# Substitutions in a minibinder for an Actinomycetes SCP domain protein

The target is a bacterial SCP orthologue domain-containing protein from Actinomycetes.

Target sequence: MSDLRADLLAVAEWLRDEATPAPDRKVLAAAVRTSARALAKDAPGKSVEVRVPPFVAVQCISGPRHTRGTPPNVVETDARTWLLLATGLLTFEKAVEETRVMASGSRASEVAQWLPLLPL

Starting binder: MTKEELIQEAFSVGDKAAAYYLKFVLKGYIPRFTEEQKSIADSLDKLLRWYMHNFDEEELMKKSKEELRDLIETLKRYLKAFKEENEYVEAQ

Backbone model:
């Protein structure tokens, strides 16, 4: 089992200062996958899908499954933005406002209730 | 090319495809696409979603060199088609 704290700390300098060289792909992928899966563990369910291409997609948040013929509940963003959300360095509201997160469907914004996963 | 080199190329092309596609997602361009643009965008999205489960070194090491070359070619083809269909949108 990956250690969420260790994975997030390995990228923390880069999250606080984008001018820092980006982490290598293995370190970045671990941080993204471990944190996204931690969200799914904290808020189990299939009502909302969180996508962080190309590294991971998870389903989360309890309630009725997406019904065929209705808009799905999706949150989609890049790896760095996702990690900023997971660590509390960026709020979900601010990320949507700045078009750094795409949130679609009536329940997608409920993801914010489970963030941050581990404040830095 | 070595297998390790092919894996790094697959990552490079896949990461570029994801970043390029995501740019259009975040700017809200996808809902405005023609049916042809949506079809191409949907194909790239499905490929990237499939690769979210397979886009790590451990899984790619399980593939043969020929399978890795095919993966790289598929990624390049879908990215090229997406870029060509959306070139004018990017210039905006």
């Amino acid at each position: 089992m990956s250690d969420l704290r260790a994975d997030l700390l390995a990228v923390a300098e880069w999250l606080r200062d984008e001018a820092t060289p980006a982490p290598d792909r293995k370190v970045l992928a671990a941080a993204v996958r471990t944190s996204a899966r931690a969200l799914a563990k904290d808020a189990p369910g299939k009502s909302v899908e969180v996508r962080v291409p190309p590294f991971v997609a998870v389903q989360c948040i309890s309630g009725p499954r997406h019904t065929r013929g209705t808009p799905p509940n999706v949150v989609e963003t890049d790896a760095r933005t996702w990690l900023l959300l997971a660590t509390g360095l960026l709020t979900f509201e601010k990320a949507v406002e700045e078009t750094r997160v795409m949130a679609s469907g009536s329940r997608a914004s409920e993801v914010a209730q489970w963030l941050p996963l581990l404040p830095l | 090319m070595t297998k390790e080199e092919l894996i790094q190329e697959a990552f490079s092309v896949g990461d570029k495809a994801a970043a390029y596609y995501l740019k259009f997602v975040l700017k809200g361009y996808i809902p405005r696409f023609t049916e042809e643009q949506k079809s191409i965008a949907d194909s790239l999205d499905k490929l990237l979603r499939w690769y979210m489960h397979n886009f790590d070194e451990e899984e790619l090491m399980k593939k043969s060199k020929e399978e890795l070359r095919d993966l790289i070619e598929t990624l390049k083809r879908y990215l090229k088609a997406f870029k060509e269909e959306n070139e004018y949108v990017e210039a905006q």

All structures and binding outcomes here are computed; none is measured.

## Met52Tyr

In the starting binder, our first baseline, Met52 rests against target residues Pro53 through Ala57. Suppose tyrosine replaces it: what happens to binding?

Result: Probably little, the prediction says, so the baseline stays. Tyrosine keeps those contacts except target Pro53, which binder Tyr21 picks up along with target Glu76.

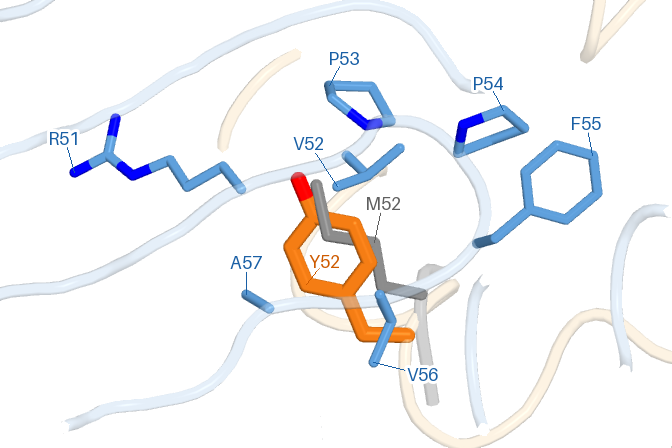
Met52Tyr, with the old side chain gray, the new orange, and target Arg51 through Ala57 blue. Here and below, any dashes link polar atoms that lie close in one sampled model; some don't hold up in repeat predictions, and the text doesn't count them.

## Leu22Ala

Leu22, on the binder's first helix, touches target Pro53, Glu76, Thr77 and Asp78. Any binding penalty from alanine?

Result: Yes, a large predicted penalty. The candidate cannot be placed reliably on the target; alanine is probably too small to fill leucine's space.

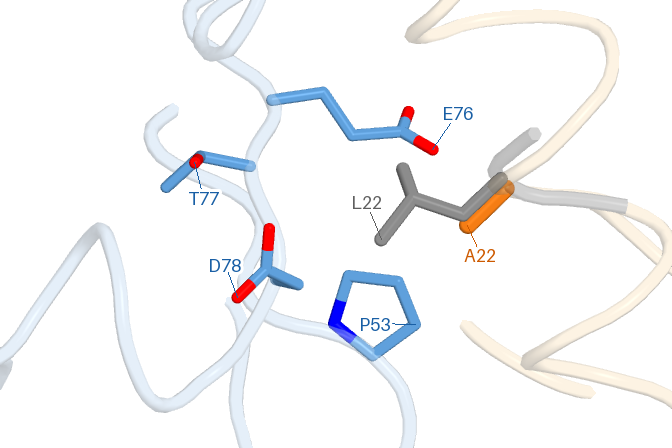
Leu22Ala beside target Pro53, Glu76, Thr77 and Asp78.

## Ala18Phe + Leu26Asn

Binder Ala18 meets target Pro53 and Pro54, while binder Leu26 meets target Arg100, Val101 and Met102. Would these substitutions strengthen the grip?

Result: No, the modelled grip weakens greatly, and no dependable arrangement emerges. Crowding by phenylalanine or lost nonpolar packing with asparagine could be responsible.

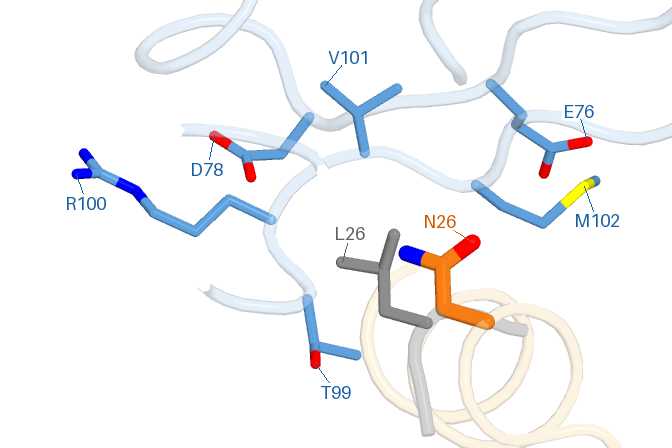
Leu26Asn near target Thr99 through Met102.

## Leu26Gln

Does replacing only binder Leu26, against target Arg100 through Met102, with glutamine leave binding unchanged?

Result: No, predicted binding falls sharply. Placement is again uncertain, suggesting that this patch needs a hydrophobic partner.

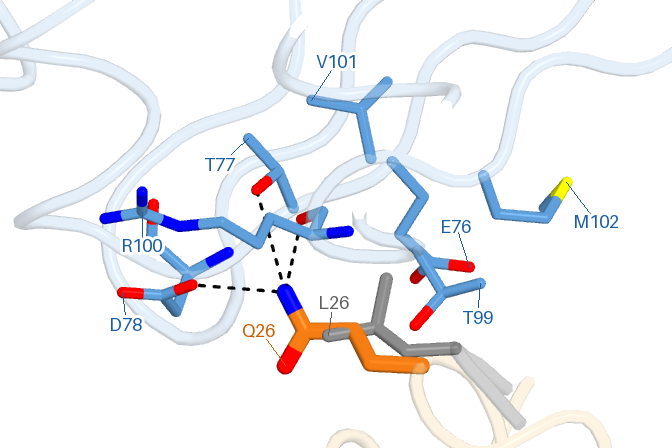
Leu26Gln near target Glu76 through Asp78 and Thr99 through Met102.

## Tyr51Met

Tyr51, on the binder's second helix, only grazes target Pro54. Is methionine deleterious?

Result: No, it is predicted to be highly advantageous, and this candidate becomes the baseline. Met51 settles against target Pro54, while binder Met52 gains target Arg51 and binder His53 gains target Ala57. A flexible chain may fit the proline ring better, letting the helix sit closer.

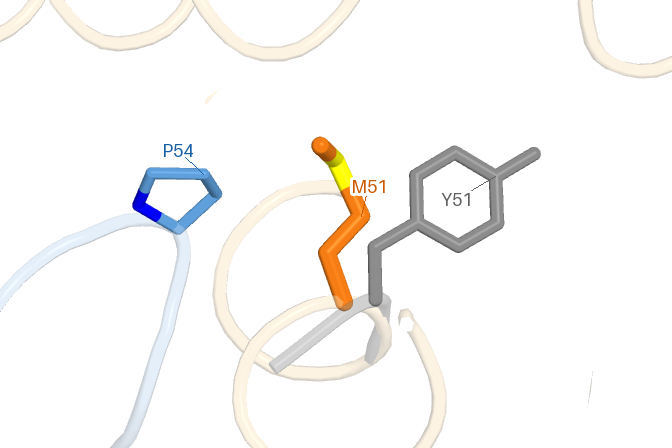
Tyr51Met beside target Pro54.

## Met52Phe

Binder Met52 now touches target Arg51, Pro53, Pro54, Val56 and Ala57. Suppose phenylalanine takes its place: how does binding respond?

Result: Little change is expected, and methionine stays. The ring reaches the same residues, so this surface apparently accepts different large side chains.

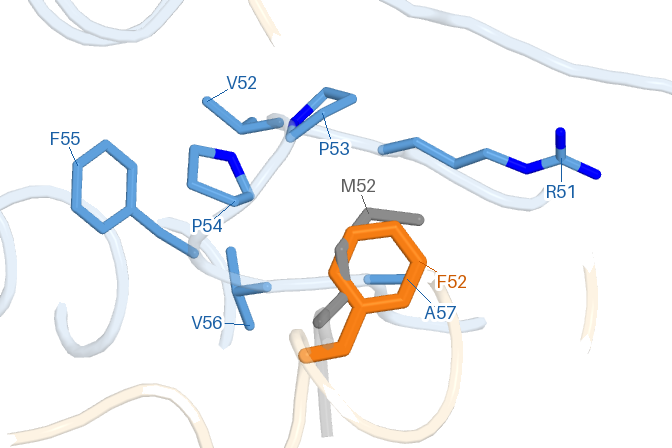
Met52Phe against target Arg51 through Ala57.

## Gly14Arg + Met52Leu

Binder Gly14 has no lasting target contact; binder Met52 covers the patch around target Pro54. Any penalty from this pair?

Result: Yes, a predicted penalty. Leu52 touches target Phe55 and Val56. Arg14 reaches target Pro54 but approaches target Arg33, and binder Asp15 loses its salt bridge to target Arg25. Repulsion between the arginines may contribute.

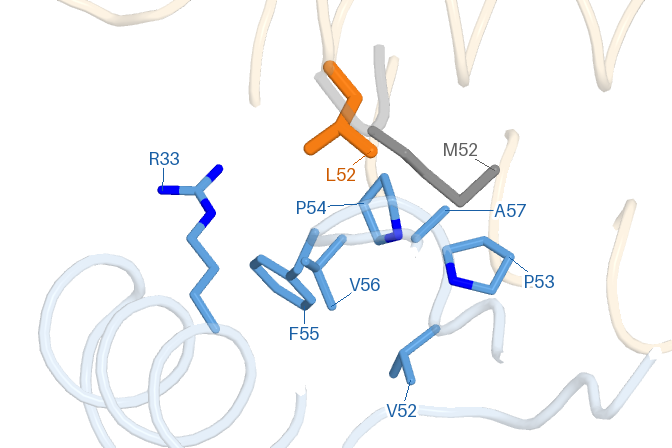
Met52Leu with target Arg33 and Val52 through Ala57.

## Ala18Leu + Leu26Val

Binder Ala18 faces target Pro53 and Pro54; binder Leu26 faces target Arg100 through Met102. Would enlarging one and shortening the other tighten the grip?

Result: No, the computed grip weakens. Leu18 keeps both prolines, while Val26 trades target Met102 for Thr99. Either size change could disturb the fit.

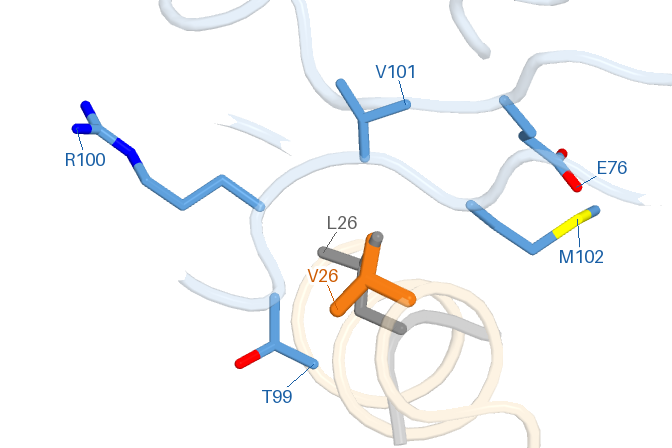
Leu26Val near target Glu76 and Thr99 through Met102.

## Ala18Tyr

Does tyrosine in place of binder Ala18, against target Pro53 and Pro54, leave binding unchanged?

Result: No, predicted binding drops steeply. Tyr18 keeps the prolines and hydrogen-bonds to the backbone of target Thr77, but binder Leu22 loses target Pro53 and Glu76. The bulky ring probably displaces neighboring packing.

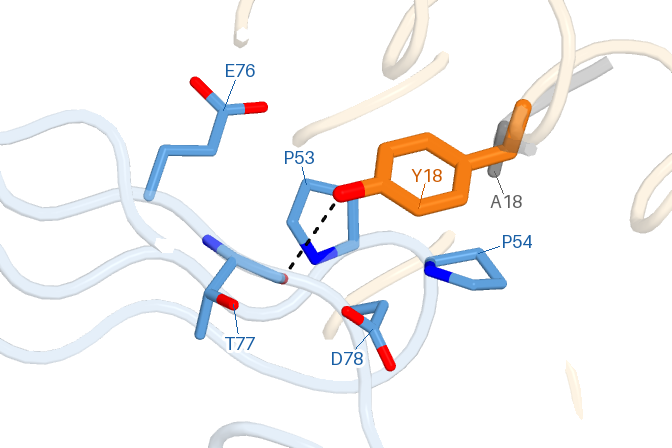
Ala18Tyr among target Pro53, Pro54 and Glu76 through Asp78.

## Tyr21Asn + Phe55Met

Binder Tyr21 touches and hydrogen-bonds to target Glu76. Phe55, in a binder loop, contacts target Pro54 and makes a backbone hydrogen bond with target Arg33. Is replacing both deleterious?

Result: Yes, deleterious in the prediction. Asn21 merely brushes target Glu76, as Met55 does target Arg33. Losing either ring's interactions could explain it.

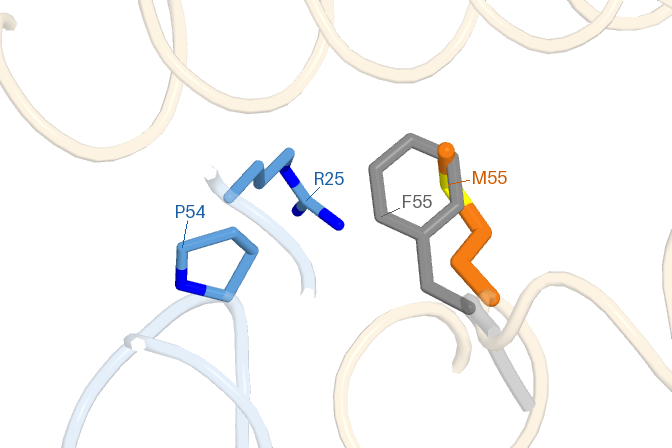
Phe55Met near target Arg25 and Pro54.

## Leu22Val + Leu26Phe

Binder Leu22 spans target Pro53 and Glu76 through Asp78; binder Leu26 covers target Arg100 through Met102. Suppose both substitutions are made: what follows?

Result: Binding is expected to weaken. Val22 retains only target Pro53, while Phe26 adds target Glu76 and Thr77. The ring's extra reach seemingly cannot replace the fit of two leucines.

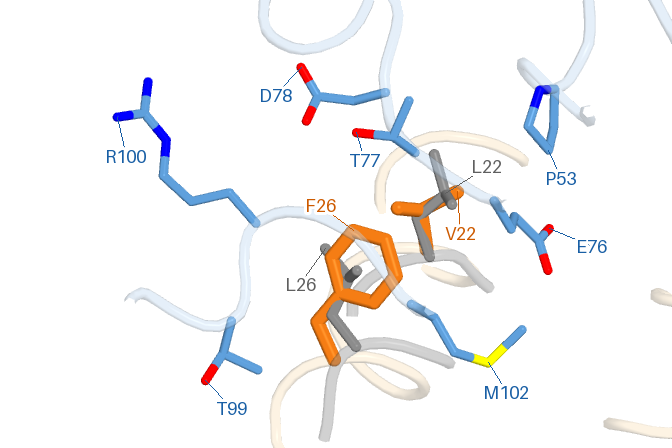
Leu22Val + Leu26Phe with target Pro53, Glu76, Thr77, Arg100 and Met102.

## Asp15Leu + Arg49Trp

Binder Asp15 and Arg49 form salt bridges with target Arg25 and Glu49, respectively. Any penalty from making both hydrophobic?

Result: Yes, a heavy computed penalty. Leu15 turns to target Pro54 and Phe55, and Trp49 scarcely reaches target Glu49. The lost charge pairs probably matter, although binder Glu57 now pairs with target Arg25.

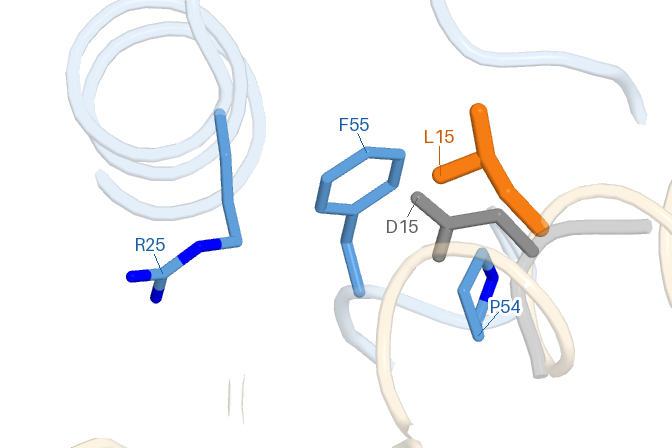
Asp15Leu beside target Arg25, Pro54 and Phe55.

## Asp15Gln + Asp56Tyr

Binder Asp15 pairs with target Arg25, while Asp56 in the binder loop skims target Arg33. Would these substitutions strengthen the grip?

Result: No, it is predicted to weaken severely. Gln15 touches target Phe55; Tyr56 lies against target Arg33 and hydrogen-bonds to target Arg37. Losing binder Asp15's charge is again a plausible cause, though not isolated.

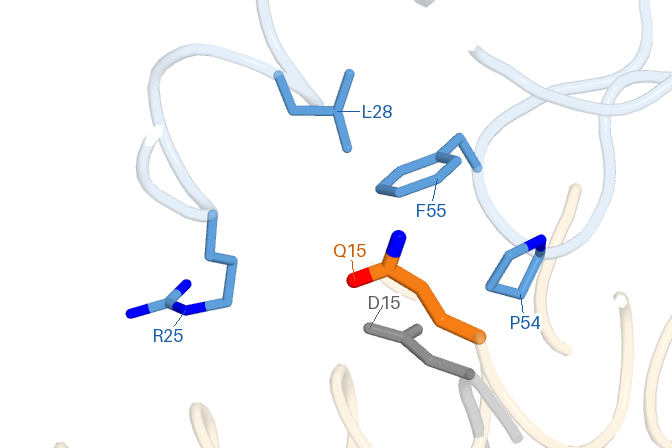
Asp15Gln near target Arg25, Leu28, Pro54 and Phe55.

## Met52Leu

Binder Met52 contacts target Arg51, Pro53, Pro54, Val56 and Ala57. Does leucine alone leave binding unchanged?

Result: Yes, essentially unchanged as modelled, and the baseline stays. Leucine keeps all but target Arg51. This points to Gly14Arg, alone or in combination, as the earlier pair's liability.

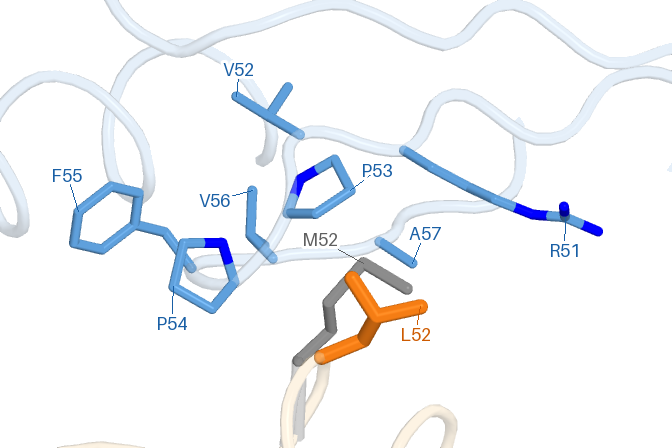
Met52Leu against target Arg51 through Ala57.

## Asp56Thr

Binder Asp56 hardly meets target Arg33. Is threonine deleterious?

Result: No, it is predicted to be neutral and is not kept. Threonine's contact is equally faint, suggesting the charge here contributes little.

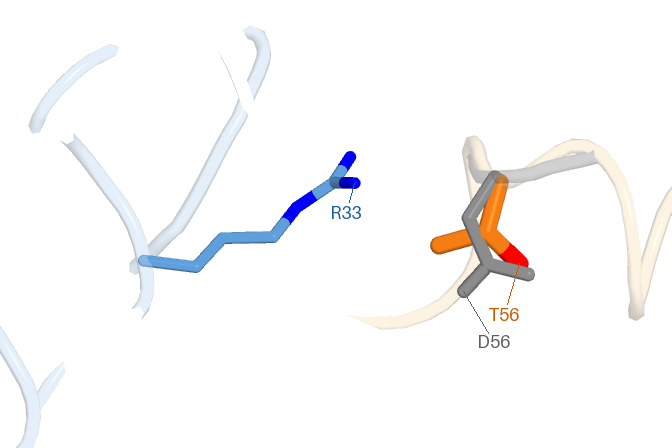
Asp56Thr beside target Arg33.

## Leu44Phe + Asp45Phe

On the binder's second helix, Leu44 makes no consistent target contact, and Asp45 forms a salt bridge with target Arg51. Suppose both become phenylalanine: what happens?

Result: Predicted binding improves, giving a new baseline. Phe45 lies against target Arg51, Phe44 stays off the target, and binder Leu48 gains target Pro53 and Pro54. Aromatic rings pack well against arginine, which may help, but neither substitution is tested alone.

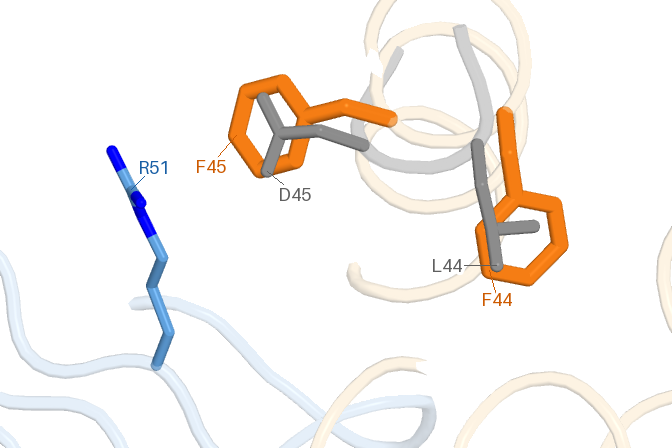
Leu44Phe + Asp45Phe with target Arg51.

## Asp15Ile + Met52Val

Binder Asp15 holds target Arg25, and binder Met52 covers the patch around target Pro54. Any penalty from two branched hydrophobic replacements?

Result: Yes, a large modelled penalty. The binder sits differently, with neither new residue in sustained contact. The missing salt bridge, valine's shorter reach, or both may be responsible.

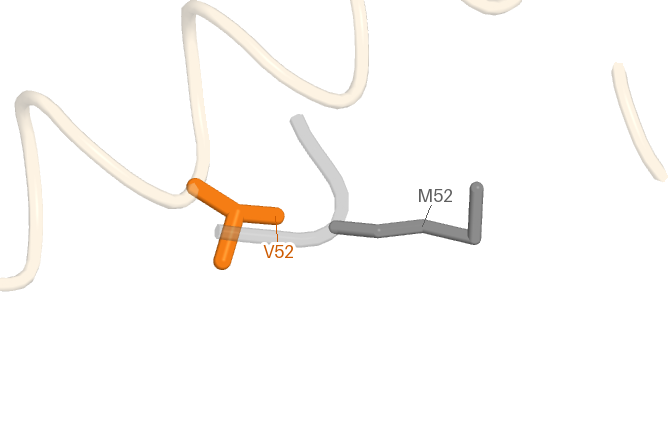
Met52Val, with the old binder laid onto the new pose and no target residue close enough to draw.

## Ala41Phe

Ala41, on the binder's second helix, has no regular target contact. Would phenylalanine strengthen the grip?

Result: Yes, predicted binding strengthens, and this becomes the baseline. Phe41 also stays off the target, while binder Tyr21 gains packing and a hydrogen bond with target Glu76. The effect may be indirect; the contacts do not show how.

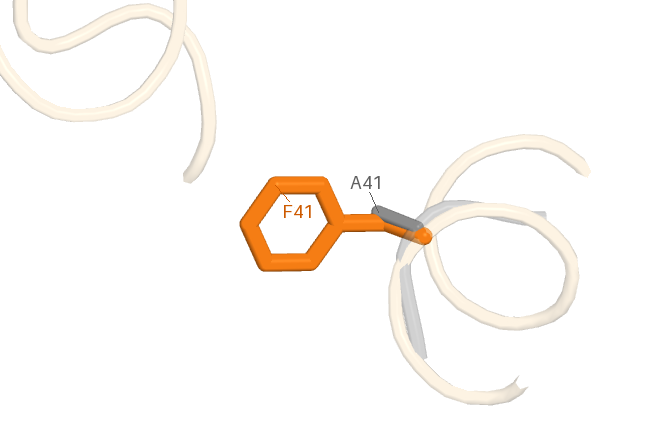
Ala41Phe, with no target residue close enough to draw.

## Asp15Tyr

Binder Asp15 both touches and charge-pairs with target Arg25. Does tyrosine leave binding unchanged?

Result: No, computed binding falls greatly, with no trustworthy placement. This single substitution supports the inference that a small acidic side chain belongs here.

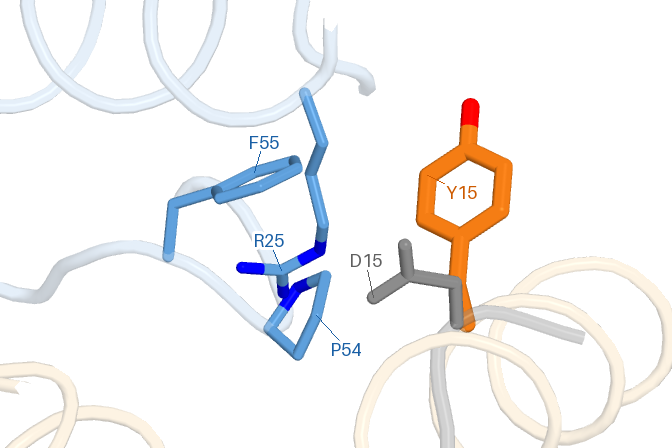
Asp15Tyr laid onto the baseline's pose, near target Arg25, Pro54 and Phe55.

## The best design and what the target favors

The best candidate carries Ala41Phe + Leu44Phe + Asp45Phe + Tyr51Met and is predicted to bind far better than the start.

Final sequence: MTKEELIQEAFSVGDKAAAYYLKFVLKGYIPRFTEEQKSIFDSFFKLLRWMMHNFDEEELMKKSKEELRDLIETLKRYLKAFKEENEYVEAQ

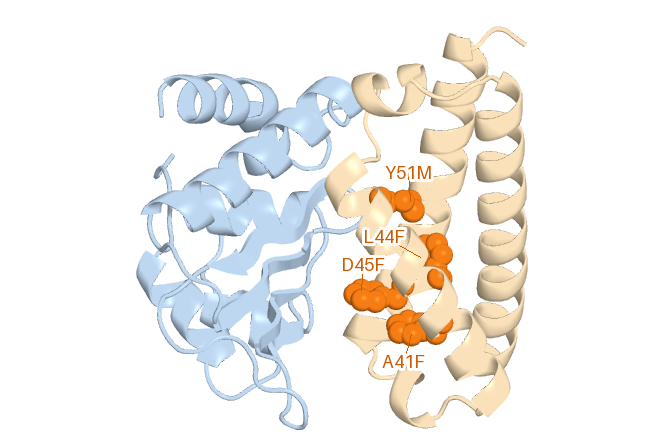
The final complex, target pale blue and binder pale orange, with side chains that differ from the start as orange spheres.

On the binder's first helix, the predictions favor aspartate at 15 for target Arg25, a small residue at 18 against target Pro53 and Pro54, and leucines at 22 and 26 for target Glu76 through Asp78 and Arg100 through Met102.

On the second helix, they favor methionine at 51 against target Pro54, while 52 accepts methionine, leucine, phenylalanine or tyrosine. Phenylalanine is favored at 41 and jointly at 44 and 45, the last facing target Arg51. Binder Tyr21, Arg49 and Phe55 seem worth keeping, though they are changed only in paired substitutions.

The predictions argue against removing the binder's charge at 15, adding bulk at 18, shortening 22 or making 26 polar. New contacts elsewhere are no assurance of better predicted binding.